Engineer: The target is RsfS, a ribosomal silencing factor from Armatimonadota, or possibly one domain of it: MKKTGVITAEEKLRVIASAADSVKAEEMVALDLRDLTIIADYFFICTGKSSIQIRAIADKVEEKMEERGLRKLRVEGYQEATWILLDYGDVVAHIMAAEQRAFYDIESFWSAAPRISIERLLEGQHESQRRTRHQDTVE

The starting binder is an antibody Fv: VH: EVQLVESGGGLVQPGGSLRLSCAASGFTVYDYVMNWVRQAPGKGLEWVSWIRAGSDDTYYADSVKGRFTISRDNAKNSLSLQMNSLRDEDTAVYYCARAPLDGFLVKMDVWGQGTTVTVSS VL: DIQMTQSPSSVSASVGDRVTITCRASQGILKLLAWYQQKPGKAPKFLIYAASNLQSGVPSRFSGSGSGTDFTLTISSLQPEDFATYYCLQLSGKPLTFGGGTKVEIK

Predicted complex (target, then binder):
Amino acid sequence: MKKTGVITAEEKLRVIASAADSVKAEEMVALDLRDLTIIADYFFICTGKSSIQIRAIADKVEEKMEERGLRKLRVEGYQEATWILLDYGDVVAHIMAAEQRAFYDIESFWSAAPRISIERLLEGQHESQRRTRHQDTVE
Amino acid sequence: EVQLVESGGGLVQPGGSLRLSCAASGFTVYDYVMNWVRQAPGKGLEWVSWIRAGSDDTYYADSVKGRFTISRDNAKNSLSLQMNSLRDEDTAVYYCARAPLDGFLVKMDVWGQGTTVTVSS
Amino acid sequence: DIQMTQSPSSVSASVGDRVTITCRASQGILKLLAWYQQKPGKAPKFLIYAASNLQSGVPSRFSGSGSGTDFTLTISSLQPEDFATYYCLQLSGKPLTFGGGTKVEIK
């Protein structure tokens, strides 16, 4: 499938996951909210070890998304960097210190949400790169 | 400060069309999930449609699918509902409503005053 | 569609009474439930989100509880301005659905 001028929520999720992985984000989780809420299609949640790493993850995510022409709608918590929220509309990234992640327990609140395999997101990014010359024939 | 004001309601015959507008102030419509909700005379609230924050993805109640179109005009900071092939059961007060993300929670917090649509023969 | 069954449909009460309103969802909705107050001719007023969180500016006599399928709104001591119709709203599944409403009337 070839995408022209429109980047799907799933592709946004792949870019975010790959960017966070490149800065060694820990405990990455992707939640599929499409059948559970009107607010977003996906949440991406990860842990950084320090405020410096949490900001670095957020900065890398924004860098990679901007390379694709995508601007965040808003950001919260950047200065304190214990919980940075990057809102891209249909995908929302939560970059959290372990203590804040355990306290708010977003994953238990959304426990009915299917998990999307991070491994498959990262492999999909590699597969997308391999198929840049040819895509389009499935289904 | 944060306000939604609907307009465009009126009397229309079955099969007719109307376009409702919702002017927003104090926030940017594009940044929020926006909704239409209606209430028939003497009845409860019925959700009609939403449009996604940051995109043009839309969803409609089955009772209006194919006849109603939600849209927004970012330059005017407004939401619209185009209503075609109107029926008697579409008679209602129509509200627009904002649904912000607050952390990881969803709220439908700000509503307009409503605009009345009457469909009668 | 997720059906929201709200009860009672009406209640007659006096100022100072404790009033409890319930909503039951036809399937689990976690805590994705909101409560609204509506007076005649007015738009719904937002009271409670995520089942139990009180919106800023709402009096503390209002409280919400529940998760899964069973939810309650409680007014601990009814005031004259609380006579209105109350609705629950589920925000878990599409389409969004409201309860049928509970009219709180002066006795």

Where does it sit?

Analyst: On a largely hydrophobic site that includes the target's L36 to D41 loop, strand residues F43, L73 and W83, and helix residue F109 with neighboring W110. Binder residues are marked HC or LC, for heavy or light chain, and numbered sequentially along each. All structures and binding outcomes here are computed predictions, not measurements.

Engineer: What happens with HC R52→N and HC L105→I?

Analyst: The mutant ranks far lower. In the parent sequence, HC R52 of CDR-H2 forms a salt bridge with target D41, hydrogen-bonds to the I38 backbone and rests against A40, while HC L105 meets target F109. The mutant has no reliable pose, and the pair cannot separate the swaps' effects.

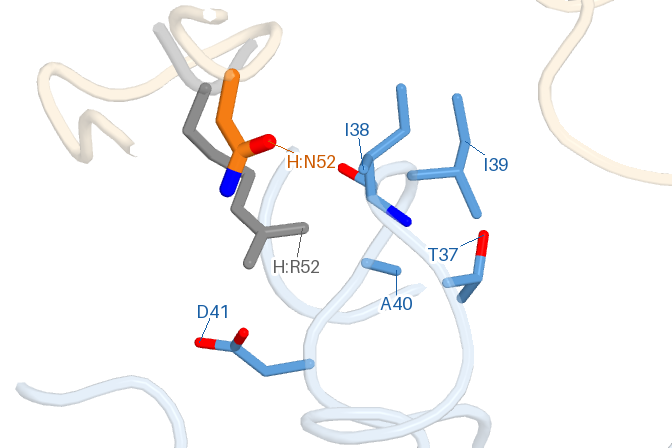
HC R52→N is overlaid on the parent's pose near target I38, A40 and D41, with the old side chain gray, the new orange and the target blue. These views use one predicted model apiece and draw its polar contacts as dashes; the description keeps to bonds found in a majority of the models.

Engineer: And HC D31→K with HC A99→I?

Analyst: The calculation favors the pair, and both join the parent sequence. In CDR-H1, HC D31 only grazes target L73, whereas lysine lies against it and hydrogen-bonds to its backbone. HC position 99 stays at the fringe of target I38 and I39. Elsewhere, HC L101 gains target F43, HC V106 gains target W110, and HC D57 no longer sits near the like-charged target D41. Better packing and less repulsion may both contribute, but neither swap earns sole credit.

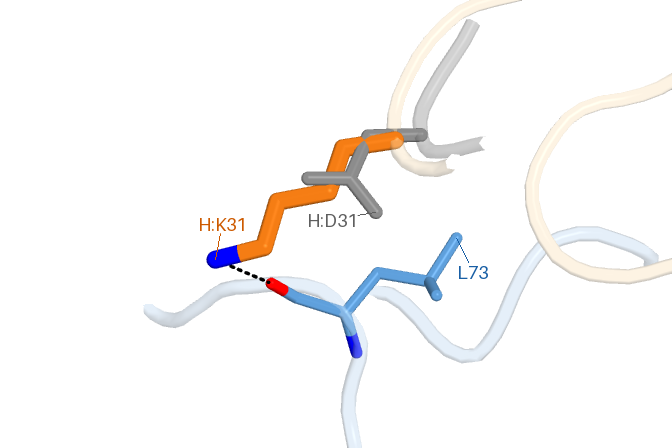
HC D31→K is shown beside target L73.

Engineer: How about LC K94→I?

Analyst: It is expected to hurt badly. This CDR-L3 lysine brushes target R34 and I38. Isoleucine settles against target I38, but HC L101 and HC F104 lose target F43, and HC L105 loses target F109. The local gain seems to cost CDR-H3 its fit.

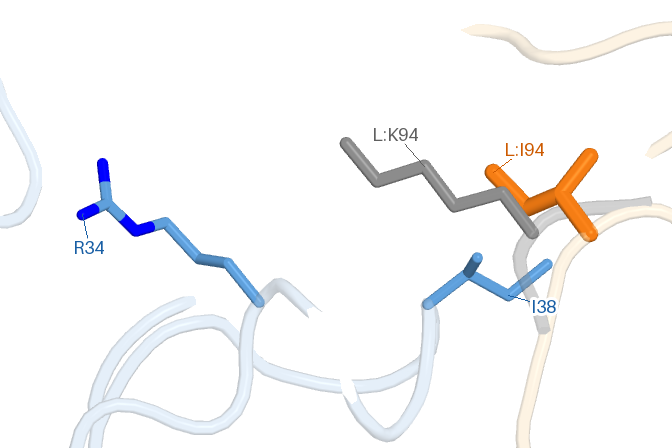
LC K94→I is shown with target R34 and I38.

Engineer: What about HC R52→W plus HC G54→Y?

Analyst: They are strongly disfavored. Tryptophan contacts target K2, I38 and I39 but gives up arginine's salt bridge and hydrogen bond. Tyrosine covers target L73, which glycine hardly reaches, and R74. Meanwhile HC Y30 and HC K31 lose their hold on target L73. The added aromatic packing apparently cannot repay those losses.

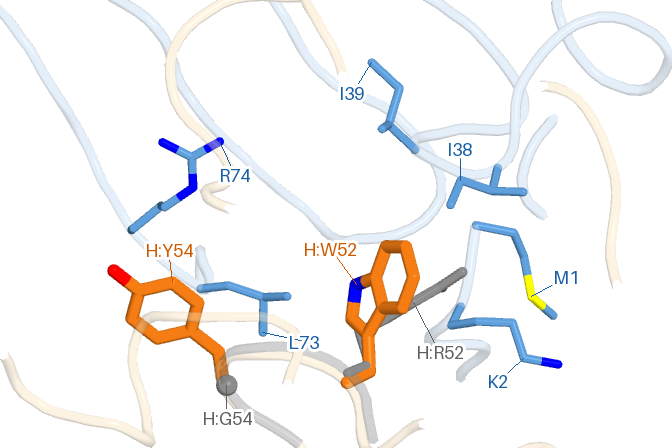
HC R52→W and HC G54→Y appear near target K2, I38, I39, L73 and R74, with the parent overlaid on the mutant's pose.

Engineer: What does HC W50→R do?

Analyst: It is predicted to be very harmful. The CDR-H2 tryptophan leans on target I38. Arginine keeps that contact and adds a hydrogen bond to its backbone, and HC I99 gains target I39. These contacts don't explain the drop, though partly burying a charge might.

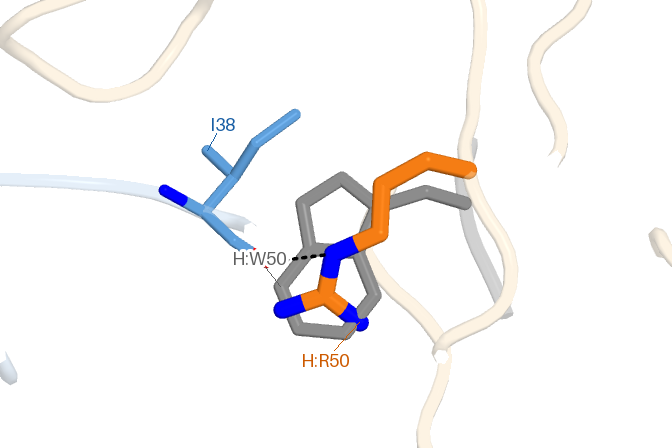
HC W50→R is shown beside target I38.

Engineer: And HC K31→F with HC F104→Y?

Analyst: That mutant ranks much lower and cannot be placed with confidence. Phenylalanine cannot make lysine's hydrogen bond to target L73. HC F104, in CDR-H3, nestles among target F43, W83, Y104, I106 and F109, a greasy pocket that may not accept a hydroxyl. Either swap could be responsible.

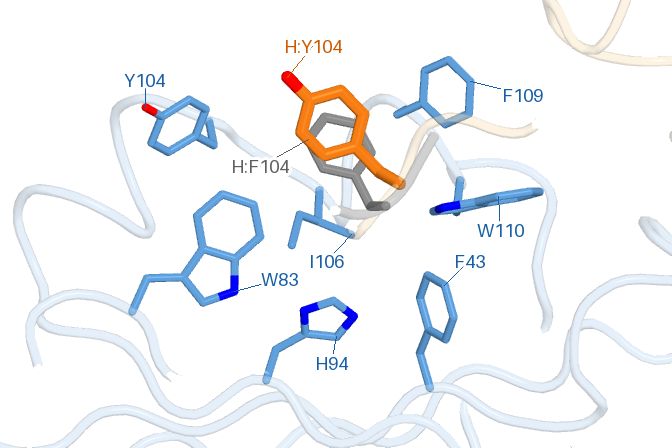
HC F104→Y is shown among target F43, W83, Y104, I106 and F109.

Engineer: How do HC R52→K and LC L32→T fare?

Analyst: The calculation heavily disfavors them and yields no dependable pose. Lysine keeps the charge but lacks arginine's forked tip, which may be needed to span target D41 and the I38 backbone. Threonine offers less hydrophobic surface where LC L32, in CDR-L1, meets target F109 and W110.

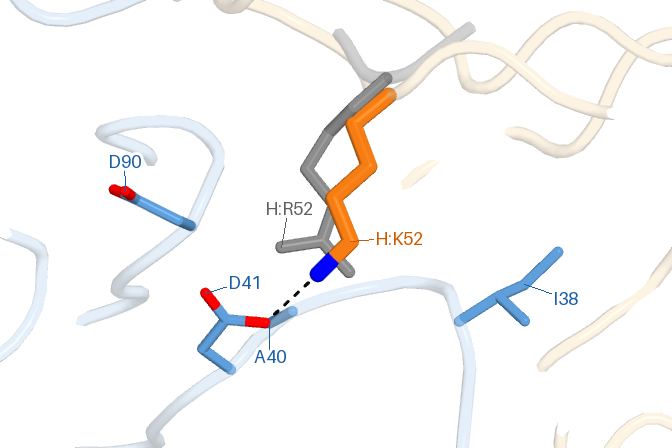
HC R52→K is shown with target I38, A40, D41 and D90.

Engineer: What of HC G103→M with LC L32→E?

Analyst: Together they are expected to hurt greatly, and the pose is uncertain. HC G103 skims target E76, W83, L85 and H94, so methionine may lack room. Glutamate would put a charge where leucine lies against the rings of target F109 and W110.

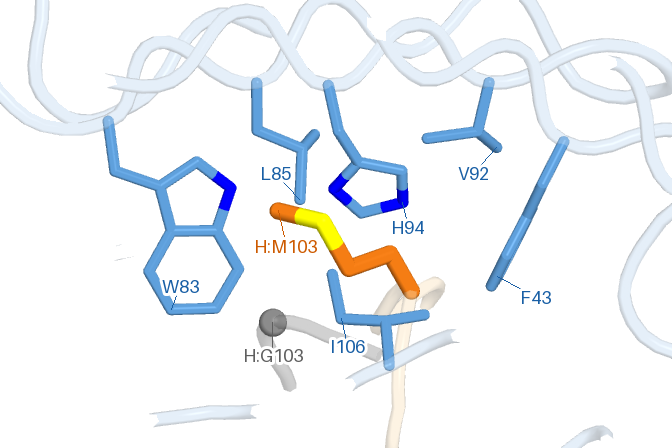
HC G103→M is overlaid on the parent's pose near target W83, L85 and H94.

Engineer: And HC R52→N alone?

Analyst: It ranks far lower, with no trustworthy pose, so this swap is damaging even without HC L105→I. Short, neutral asparagine cannot form the salt bridge to target D41 and probably falls short of the I38 backbone.

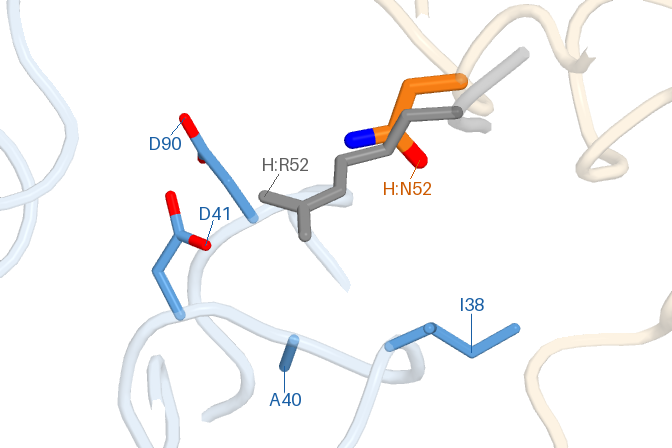
HC R52→N is shown near target I38, A40, D41 and D90.

Engineer: What about LC L91→W?

Analyst: It is disfavored. Both side chains only graze target L36, T37 and I38, while HC V106 loses target W110. The larger ring may disturb CDR-H3 without adding useful contact.

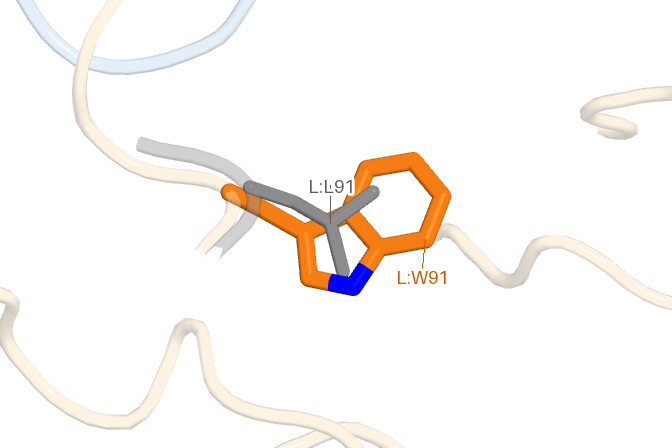
LC L91→W is shown with no target residue close enough to draw.

Engineer: How does HC I99→L compare?

Analyst: This mutant ranks lower. Leucine presses against target I38 and I39, which isoleucine scarcely reaches, but again HC V106 loses target W110. Isoleucine's branching may better support the shape of CDR-H3.

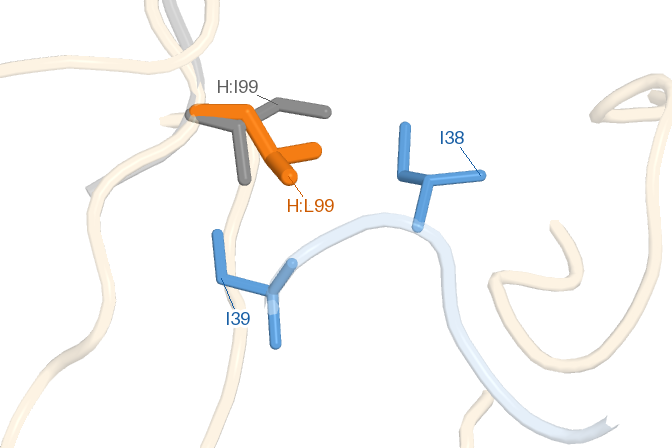
HC I99→L is shown beside target I38 and I39.

Engineer: And HC G54→D with LC S92→N?

Analyst: The pair is predicted to be severely harmful, and no clear pose emerges. LC S92 hydrogen-bonds to the target L36 backbone and pairs backbone to backbone with target T37, a close fit that asparagine might upset. Aspartate would bring a charge near hydrophobic target L73, which HC G54 just brushes.

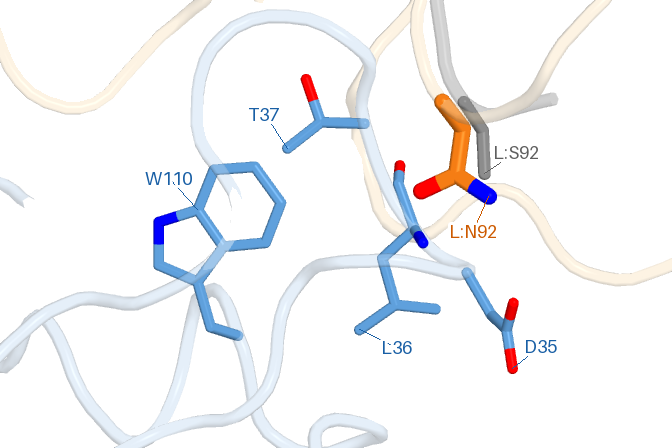
LC S92→N is overlaid on the parent's pose near target D35, L36, T37 and W110.

Engineer: What happens with HC Y30→V and LC A50→Y?

Analyst: They rank far below the parent sequence, without a convincing pose. Valine may be too short to replace HC Y30 against target L73, and tyrosine may crowd target F109 where the small LC A50 of CDR-L2 fits.

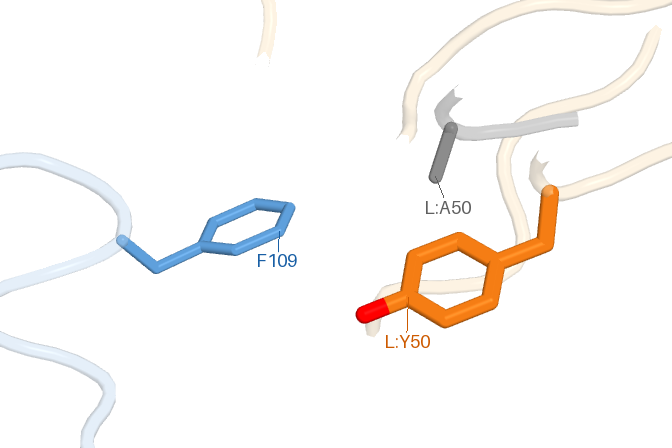
LC A50→Y is shown beside target F109.

Engineer: How about LC P95→A?

Analyst: It is predicted to be helpful and enters the parent sequence. Neither residue makes lasting contact with the target, so contacts don't explain the gain. Removing proline's constraint might let CDR-L3 settle more comfortably.

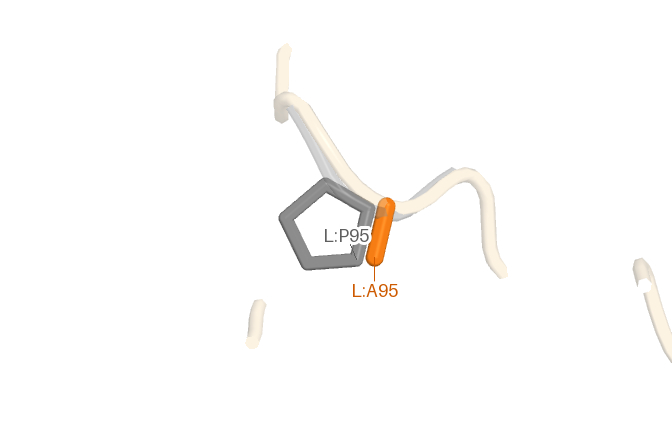
LC P95→A is shown with no target residue within drawing range.

Engineer: And HC V106→I with LC L30→Q?

Analyst: The calculation disfavors them. Isoleucine keeps valine's contact with target I39 but loses W110. Glutamine retains target A112 but drops leucine's contacts with L36 and W110. HC R52 also loses target A40, and HC L101 loses target F43. Thinner hydrophobic packing is the likely cost.

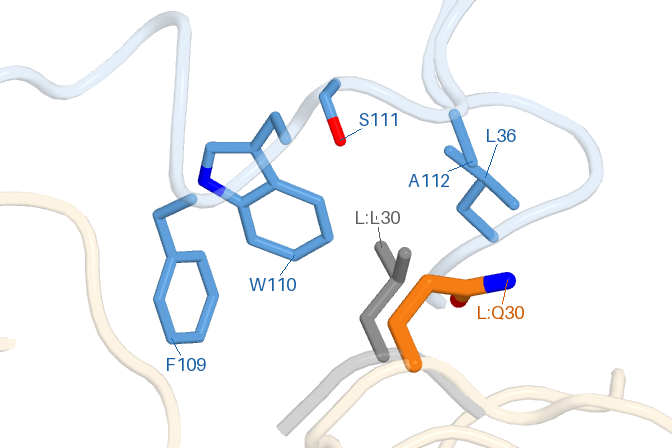
LC L30→Q is shown near target L36, W110 and A112.

Engineer: What does HC R52→Y do?

Analyst: It is expected to hurt sharply and leaves the pose unresolved. Arginine engages target I38, A40 and D41 together, and a neutral ring presumably cannot replace it beside that aspartate.

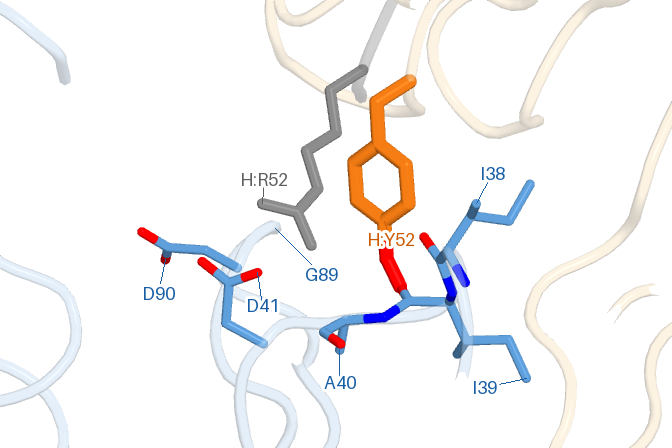
HC R52→Y is shown with target I38, I39, A40 and D41.

Engineer: Which design ranks highest overall?

Analyst: The one carrying HC D31→K, HC A99→I and LC P95→A. It ranks far above the start, with a confidently predicted interface: VH: EVQLVESGGGLVQPGGSLRLSCAASGFTVYKYVMNWVRQAPGKGLEWVSWIRAGSDDTYYADSVKGRFTISRDNAKNSLSLQMNSLRDEDTAVYYCARIPLDGFLVKMDVWGQGTTVTVSS VL: DIQMTQSPSSVSASVGDRVTITCRASQGILKLLAWYQQKPGKAPKFLIYAASNLQSGVPSRFSGSGSGTDFTLTISSLQPEDFATYYCLQLSGKALTFGGGTKVEIK

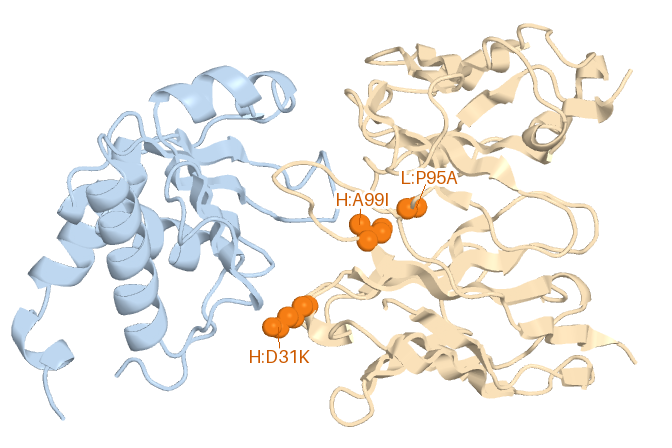
The whole final complex shows the target in pale blue and the binder in pale orange, with the changed side chains as orange spheres.

Engineer: So what does this target want from a binder?

Analyst: The predictions favor a hydrophobic center with well-placed polar anchors. HC F104 fills the aromatic pocket, HC L101 covers target I39, F43 and V92, and HC W50 and LC L96 meet target I38. Aliphatic HC L105, HC V106, LC L30 and LC L32 surround target F109 and W110. The best-supported anchor is arginine at HC 52, facing target D41, while HC K31 and LC S92 bond to the target backbone.

In supporting positions, single swaps favor isoleucine over leucine at HC 99, alanine over proline at LC 95, and keeping LC K94. The predictions discourage replacing HC R52, putting arginine at HC 50, enlarging LC L91, or gaining a local contact at the expense of packing on target F43 or W110. Keeping HC G54, HC G103 and LC A50 small also looks prudent, though that rests only on paired swaps.